# Shaping a minibinder for a bacterial Rad52/22 protein

A tyrosine sits on a strand of this bacterial Rad52/22 double-strand break repair protein, at a site where greasy side chains mingle with charged ones. Facing it is a 65-residue minibinder. Every structure and binding effect here comes from computation, and none is measured in a laboratory.

Target: MKFSKEVQEKLLAPFDESAVKFKPTVVRDGKALALAYVDARTILDRLDELVGVENWHDEYEVISPKQVVCKLTINGVTKSDAGEAQDSEKEPLKSAVSDSLKRAAVKFGIGRYLYRLPKTWCKYDSARSEFIETPDMKGGIVSTSKHESYKNVKKADSIEIKKDEADVPIPECASCGEKITNRVAIFSKKYYQKSLCMKCQASSMEEKEAVASQN

Starting binder: MIFYVDDDDDDNDIFEKILSRLLKAASGKDRRSAFFLFLSDDDDDDWDFLMHIDRNGKLILRRIH

Predicted complex (target, then binder):
């Protein structure tokens, strides 16, 4: 249940440059201080690759709607760290989970080198919330011009005028009629015996608690 | 109790109310096991968790594989 020297070295190993992303930390005068990071999926893939899917797990304690503590266990060793969402996050629990996982992983050495990278002021478009240029891993600057280096993935967007194609029907809440995903509908039918949206499921939960309090 | 929870919906206010109720239940004296499936509505299975109140009154997320 302990790490070999080989695994320890692989935990500390840098990520491929293509996996490294940048976000602004301080925005000023058309520039932002670029912070290097990797997404949570990159962390999960690293773990699967290095120790195998059966030899790690994560668990989270929810402290508040914006704050969680991740307990990351790798080969029977557990390290934990907290994560917090910003006030403006549309998906605060997801953001806090991702943040806490990344911080816990750093305690094992995963991605730790990113915190040691020199921080670089880069041209930044505040109106679009996009870097115009980013650091490269050799201390230079790489343009993020949309002209060459970034592919615009264009979706076919002709949904306004539909042809008569066979589509899977979009499930709707049996109580209020709102559209819901298939996952929500399947779950709701299993446990509430009808397709309910999140709002109507919450109302059903309050009714059950009121009845239980009578006893 | 089993309840679907979806964090990337426009009904974020409702989700926060439910989460706050679960946090209060976890810290209260009448702790009951609450058992929810937390699913993302995109195809990213890495965001699917089970949410429950453990025997110590903590609200826990566990990843679904």
């Amino acid at each position: 249940m302990k790490f070999s020297k080989e695994v320890q070295e692989k935990l500390l190993a840098p990520f491929d440059e293509s996996a490294v992303k940048f976000k602004p930390t301080v925005v000023r005068d058309g520039k932002a201080l670029a912070l290097a990071y990797v997404d949570a999926r990159t962390i999960l893939d690293r773990l699967d690759e290095l120790v195998g899917v059966e030899n790690w797990h994560d668990e989270y304690e929810v402290i508040s709607p914006k704050q969680v503590v991740c307990k990351l266990t790798i080969n029977g060793v557990t390290k934990s760290d907290a994560g917090e969402a910003q006030d403006s996050e549309k998906e605060p629990l997801k953001s806090a989970v991702s943040d806490s996982l990344k911080r816990a992983a750093v305690k094992f050495g995963i991605g730790r080198y990113l915190y040691r990278l020199p921080k670089t002021w880069c041209k930044y478009d505040s109106a679009r919330s996009e870097f115009i240029e980013t650091p490269d891993m050799k201390g230079g600057i790489v343009s993020t011009s949309k002209h060459e280096s970034y592919k615009n993935v264009k979706k076919a967007d002709s949904i306004e005028i539909k042809k008569d194609e066979a589509d899977v029907p979009i499930p709707e809440c049996a109580s209020c009629g709102e559209k819901i995903t298939n996952r929500v509908a399947i779950f709701s039918k299993k446990y509430y015996q009808k397709s309910l949206c999140m709002k109507c499921q919450a109302s059903s939960m309050e009714e059950k608690e009121a009845v239980a309090s009578q006893n | 109790m089993i309840f679907y929870v979806d964090d990337d919906d426009d009904d974020n206010d409702i989700f926060e109310k439910i989460l706050s109720r679960l946090l209060k239940a976890a810290s209260g004296k009448d702790r009951r096991s609450a058992f929810f499936l937390f699913l993302s509505d995109d195809d990213d299975d890495d965001w699917d968790f089970l949410m429950h109140i453990d025997r110590n009154g903590k609200l826990i997320l566990r990843r679904i594989h």

Each step alters the parent sequence, the best design so far. Swapped residues are always the binder's, and the residues they touch are the target's.

1. Q: In a binder loop, Asp43 has no steady contact and Asp44 forms a salt bridge with Arg41. Changing aspartate 43 to proline and aspartate 44 to glutamate leaves predicted binding about equal: true or false? A: True, so the parent stays. Glu44 trades the bridge for a backbone hydrogen bond to Arg41, while the binder's Asp45 pairs with Lys94, perhaps compensating.

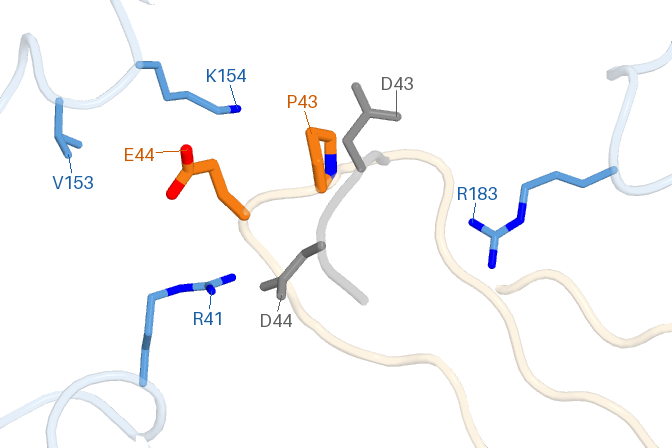
Aspartate 43 to proline and aspartate 44 to glutamate near target Arg41, with old side chains gray, new ones orange and target residues blue. Here and below, any dashes link polar atoms that lie close in one sampled model; a bond that most other predictions lack is treated as absent in the text.

2. Q: Helix residue Arg21 pairs with Glu206, and strand residue Leu37 grazes Phe187. Would arginine 21 to histidine and leucine 37 to phenylalanine leave predicted binding unaffected? A: Essentially yes, and neither is kept. Both positions end up without steady contacts, suggesting that this salt bridge contributes little.

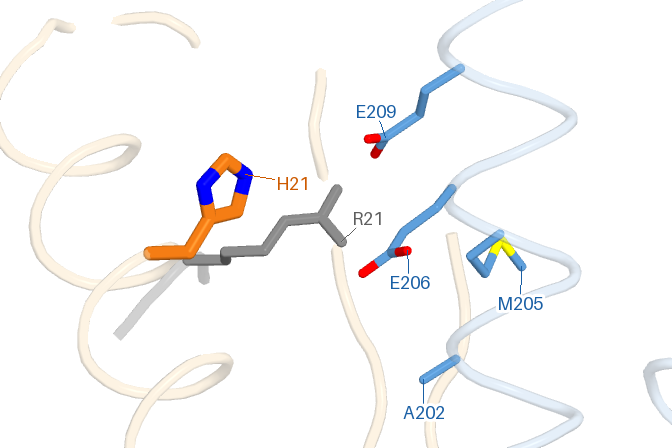
Arginine 21 to histidine, with target Met205 and Glu206.

3. Q: Strand residue Ile2 lies against Phe187 and Tyr191. In the helix, Phe15 meets Leu93 and Met198, and Ile18 meets Ala202. Strand residue Leu61 touches Tyr60, Val62 and Leu93. How do isoleucine 2 to tryptophan, phenylalanine 15 to isoleucine, isoleucine 18 to threonine and leucine 61 to tyrosine change predicted binding? A: They erode it severely and are dropped. No reliable binding arrangement emerges. Reshaping four greasy contacts may spoil the fit, but no single swap can be blamed.

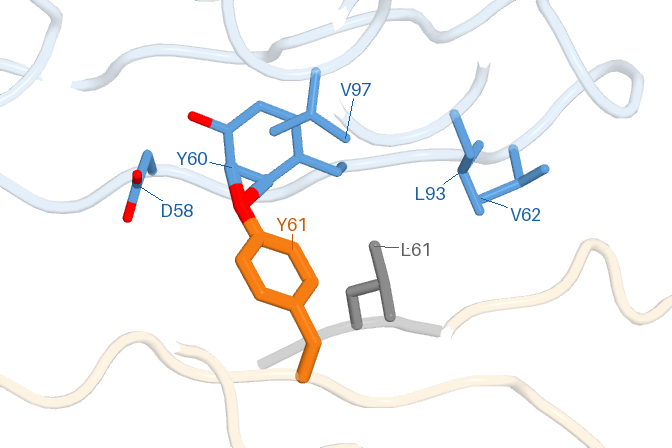
Leucine 61 to tyrosine, with target Tyr60, Val62 and Leu93.

4. Q: On neighbouring strands, Met51 brushes Leu93, while Arg63 rests on Leu44 and pairs with Asp58. Do methionine 51 to lysine and arginine 63 to isoleucine help or hurt predicted binding? A: They hurt badly and are discarded. The model cannot place the binder with confidence. Putting a charge beside greasy Leu93 could be costly, as could removing Asp58's partner.

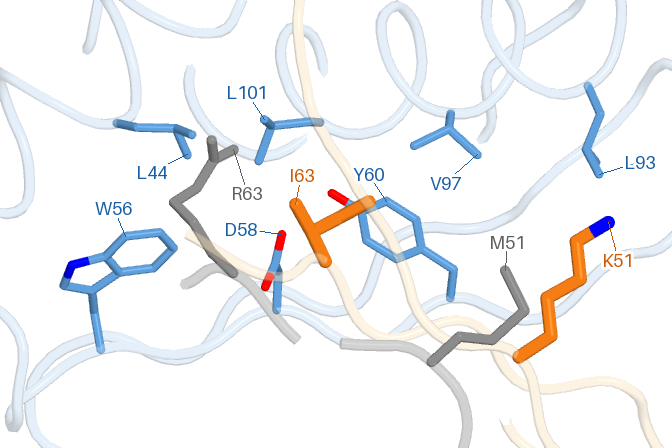
Methionine 51 to lysine and arginine 63 to isoleucine, with target Leu44, Asp58 and Leu93.

5. Q: In the helix, Ser20 skims Pro65 and Ser27 makes no lasting contact. With serine 20 to glutamate and serine 27 to alanine, variant and parent bind about equally: true or false? A: False; the variant is predicted to bind better and becomes the parent. Neither position gains contacts, though the binder's Asn12 now hydrogen-bonds to the Lys90 backbone and its Leu39 meets Lys94. Both new residues favor helices more than serine does, which may steady the fold.

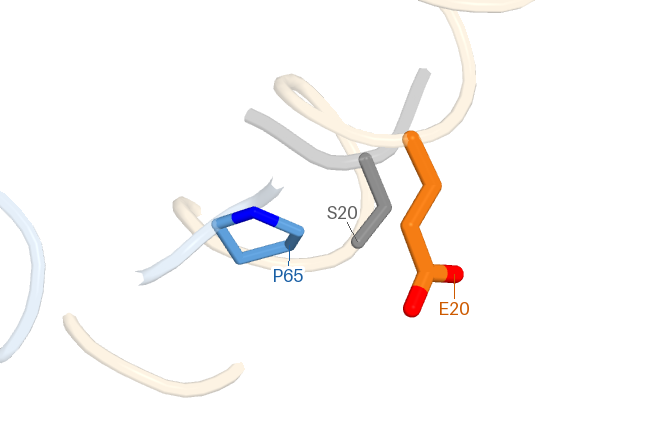
Serine 20 to glutamate, with target Pro65.

6. Q: Strand residues Phe49 and Ile60 lean on Tyr60 and on Glu59 and Glu61, respectively. Is predicted binding unaffected by phenylalanine 49 to tyrosine and isoleucine 60 to phenylalanine? A: No, it drops, and the parent stands. Phe60 also reaches Lys71, but Tyr49 only grazes the target's Tyr60 and Val97. Its polar hydroxyl may suit that greasy spot poorly.

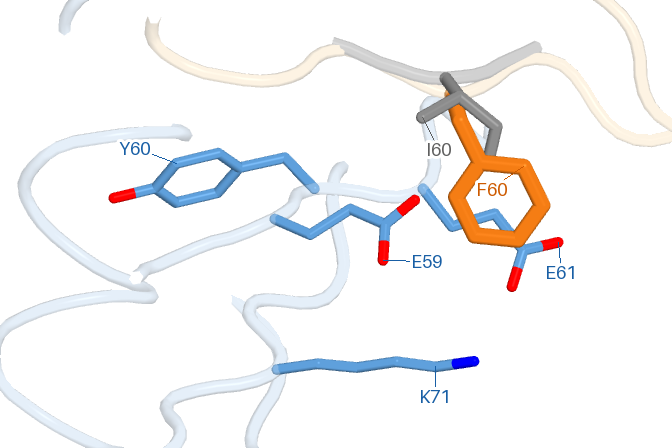
Isoleucine 60 to phenylalanine, with target Glu59, Glu61 and Lys71.

7. Q: Helix residue Leu19 touches Pro65 and Leu93, and loop residue Asp45 pairs with Arg183. On the strands, Phe36 meets Phe187 and Ile60 meets Glu59 and Glu61. What is the predicted effect of leucine 19 to methionine, phenylalanine 36 to leucine, aspartate 45 to tyrosine and isoleucine 60 to serine? A: Binding weakens, so none is kept. Leu36 retains Phe187, but Met19 trades Leu93 for Val62, Tyr45 merely brushes Arg41, and little Ser60 hardly reaches the target. Thinner packing is a plausible cause.

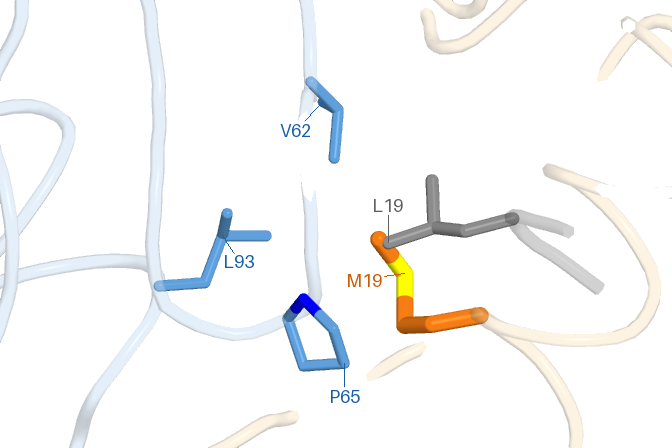
Leucine 19 to methionine, with target Val62, Pro65 and Leu93.

8. Q: Strand residues Phe35 and Phe36 rest on Met205 and Phe187, respectively. Do phenylalanine 35 to threonine and phenylalanine 36 to isoleucine help or hurt predicted binding? A: Neither, and the parent remains. Both contacts vanish, but the binder's Leu37 takes over at Phe187, which may make the rings dispensable.

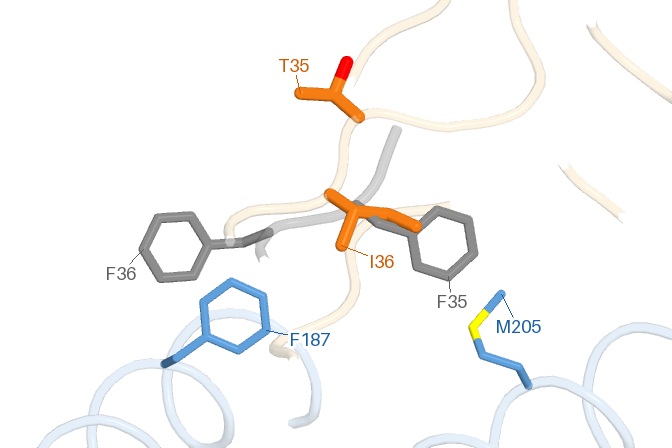
Phenylalanine 35 to threonine and phenylalanine 36 to isoleucine, with target Phe187 and Met205.

9. Q: In the loop, Asp44 pairs with Arg41 and Asp45 with Arg183. Aspartate 44 to glutamate and aspartate 45 to methionine leave binding about equal: true or false? A: False; predicted binding improves, and both carry forward. The binder shifts position. Glu44, despite nearby acidic Asp39, hydrogen-bonds to Ser98 and the backbone at Ala40 and Arg41, and forms a salt bridge with Lys102. Met45 settles against Ser98. Glu44 brought no gain in step 1, so methionine, or the combination, probably seats the loop.

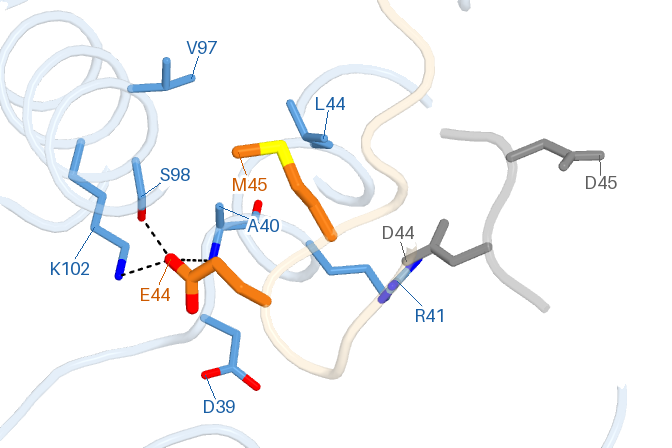
Aspartate 44 to glutamate and aspartate 45 to methionine, with the old binder overlaid on the new pose near target Arg41, Ser98 and Lys102.

10. Q: Loop residue Asp43 skims Asp39 and Arg41, and Asp46 pairs with Arg41. Would aspartate 43 to proline and aspartate 46 to proline leave predicted binding unchanged? A: No, it falls, and the pair is dropped. Pro43 makes a backbone hydrogen bond with Arg41, and Pro46 touches Arg41 and Leu44. However, the binder's Ser40 and Asp42 lose backbone hydrogen bonds to the target. Two prolines together may overconstrain the loop.

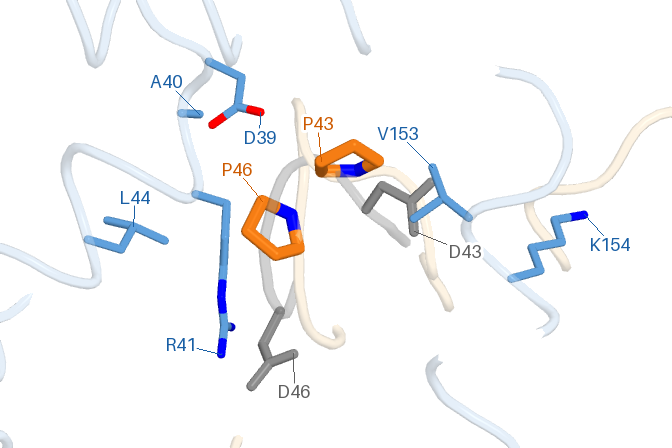
Aspartate 43 to proline and aspartate 46 to proline, with target Asp39, Arg41 and Leu44.

11. Q: Glu44 links the loop to Ala40, Arg41, Ser98 and Lys102, while Phe49 lies against Tyr60. How do glutamate 44 to aspartate and phenylalanine 49 to leucine alter predicted binding? A: They erode it, so the parent stays. Asp44 packs less but preserves the polar links. Leu49 loses touch with Tyr60, making the missing ring the likelier cause.

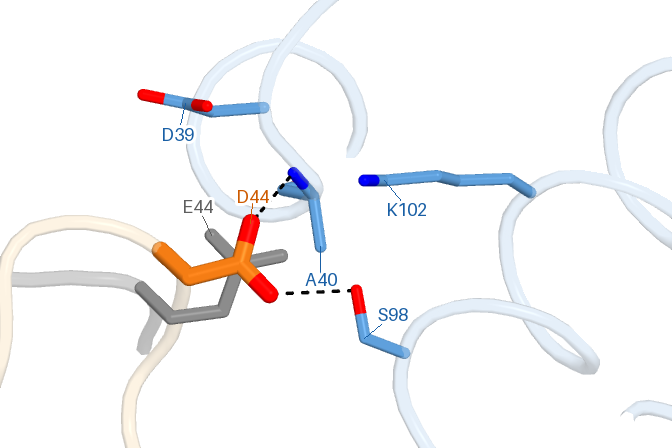
Glutamate 44 to aspartate, with target Ala40, Ser98 and Lys102.

12. Q: Strand residue Asp7 pairs with Lys94 but sits near acidic Glu91, and Glu44 holds the same loop contacts. Do aspartate 7 to serine and glutamate 44 to aspartate help or hurt predicted binding? A: Neither, and they are not adopted. Ser7 sheds both an attraction and a repulsion, while Asp44 again reaches Ser98 and Lys102. Either acid seems to serve, which further implicates Leu49 in step 11.

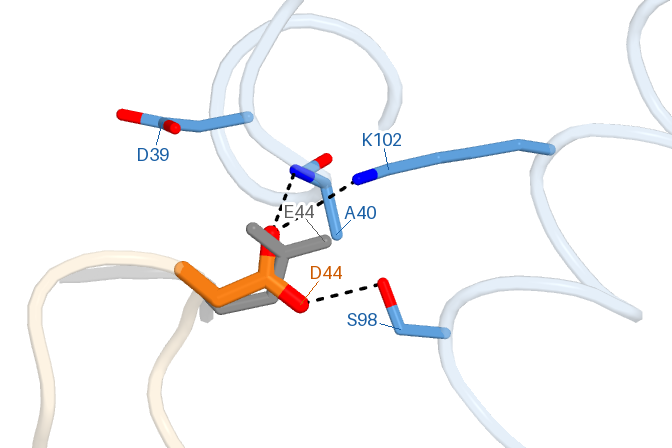
Glutamate 44 to aspartate, with target Asp39, Ala40, Ser98 and Lys102.

13. Q: On the strands, Leu39 grazes Arg183, and Leu59 touches Val62 through both side chain and backbone. Leucine 39 to tryptophan and leucine 59 to methionine leave binding about equal: true or false? A: False; predicted binding is far worse, and both are discarded. Met59 keeps its hold on Val62, and Trp39 finds no steady partner. The contacts do not explain so large a loss.

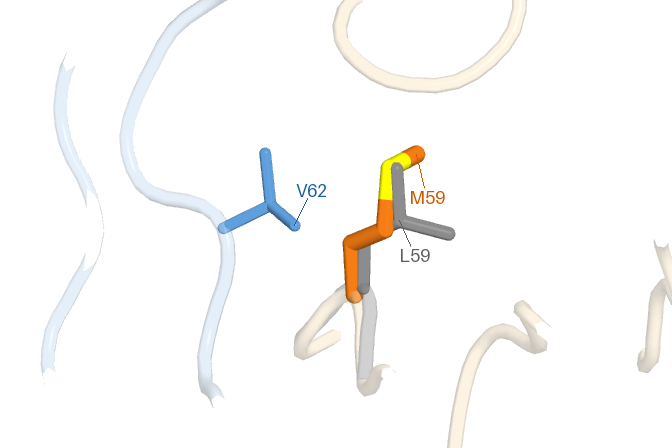
Leucine 59 to methionine, with target Val62.

14. Q: Asp7 sits by Glu91 and Lys94, and Asp46 pairs with Arg41. Helix residues Phe15 and Leu19 both touch Leu93, with Leu19 also on Pro65. Is predicted binding unaffected by aspartate 7 to isoleucine, phenylalanine 15 to leucine, leucine 19 to isoleucine and aspartate 46 to proline? A: No, it rises, and all four join the parent. Ile7 makes no steady contact, Leu15 and Ile19 keep the same partners, and Pro46 rests on Arg41. The binder's Met45 gains Val97, and its Asn12 gains Pro92. Snugger greasy packing may help, though the credit cannot be divided.

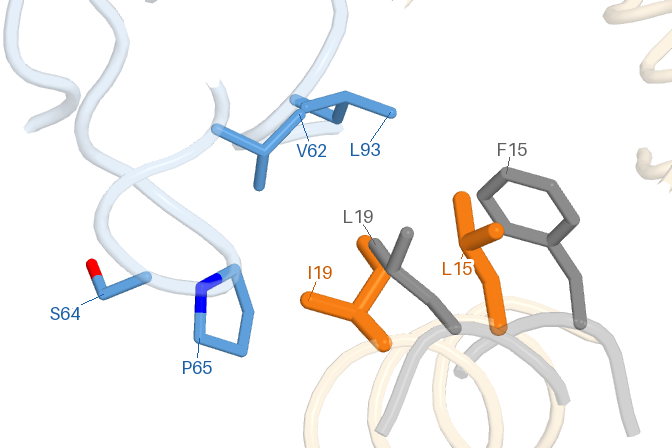
Phenylalanine 15 to leucine and leucine 19 to isoleucine, with target Pro65 and Leu93.

15. Q: Helix residue Asn12 rests on Pro92, and loop residue Asp43 makes a backbone hydrogen bond to Arg41. What do asparagine 12 to proline and aspartate 43 to proline do to predicted binding? A: They cut it sharply and are dropped. Pro43 keeps its bond, but Pro12 leaves Pro92 and only brushes Lys90 as the binder shifts. Proline may distort the helix, and Pro43, tolerated in step 1, again shares its loop with Pro46.

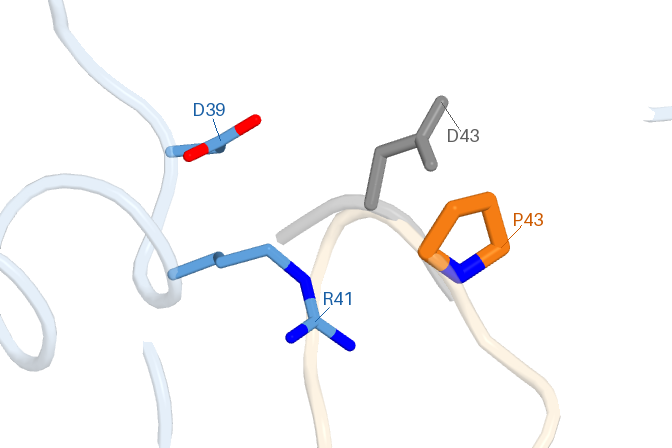
Aspartate 43 to proline, with target Asp39 and Arg41.

The best design comes from step 14 and carries the swaps of steps 5 and 9 too. It is predicted to bind far better than the start, with a confidently modelled interface.

Final binder: MIFYVDIDDDDNDILEKIIERLLKAAAGKDRRSAFFLFLSDDDEMPWDFLMHIDRNGKLILRRIH

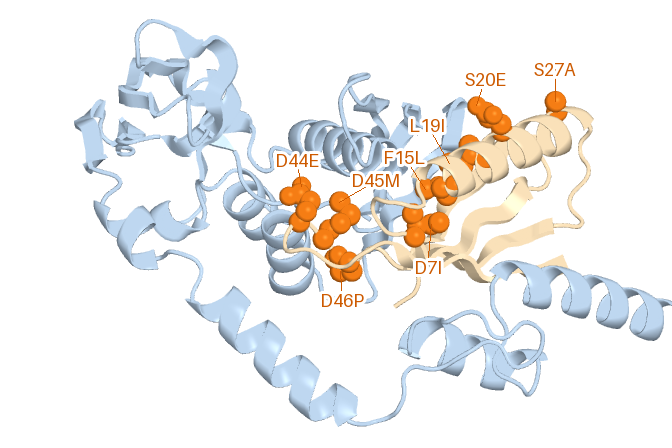
The final complex, with the target pale blue, the binder pale orange and side chains that differ from the start as orange spheres.

So what does this target want? The predictions favor a binder strand whose Leu59 and Leu61 pair backbones with the target's Val62 and Tyr60, ending with Arg63 against the target's Asp58. Binder positions 15, 19 and 61 suit greasy side chains around the target's Leu93, and position 49 favors phenylalanine against its Tyr60. The binder's loop needs an acid at 44 for the target's Ser98 and Lys102, with greasy Met45 and Trp47 over its Val97. The binder's Tyr4 stays against the target's Val184 and Phe187, while its Arg21, Phe35 and Phe36 appear replaceable.

The warnings all come from combined swaps, so they are tentative. On the binder, the predictions disfavor prolines at both 43 and 46, proline at 12, tryptophan at 39, a charge at 51, and giving up Phe49, Ile60, Leu61 or Arg63.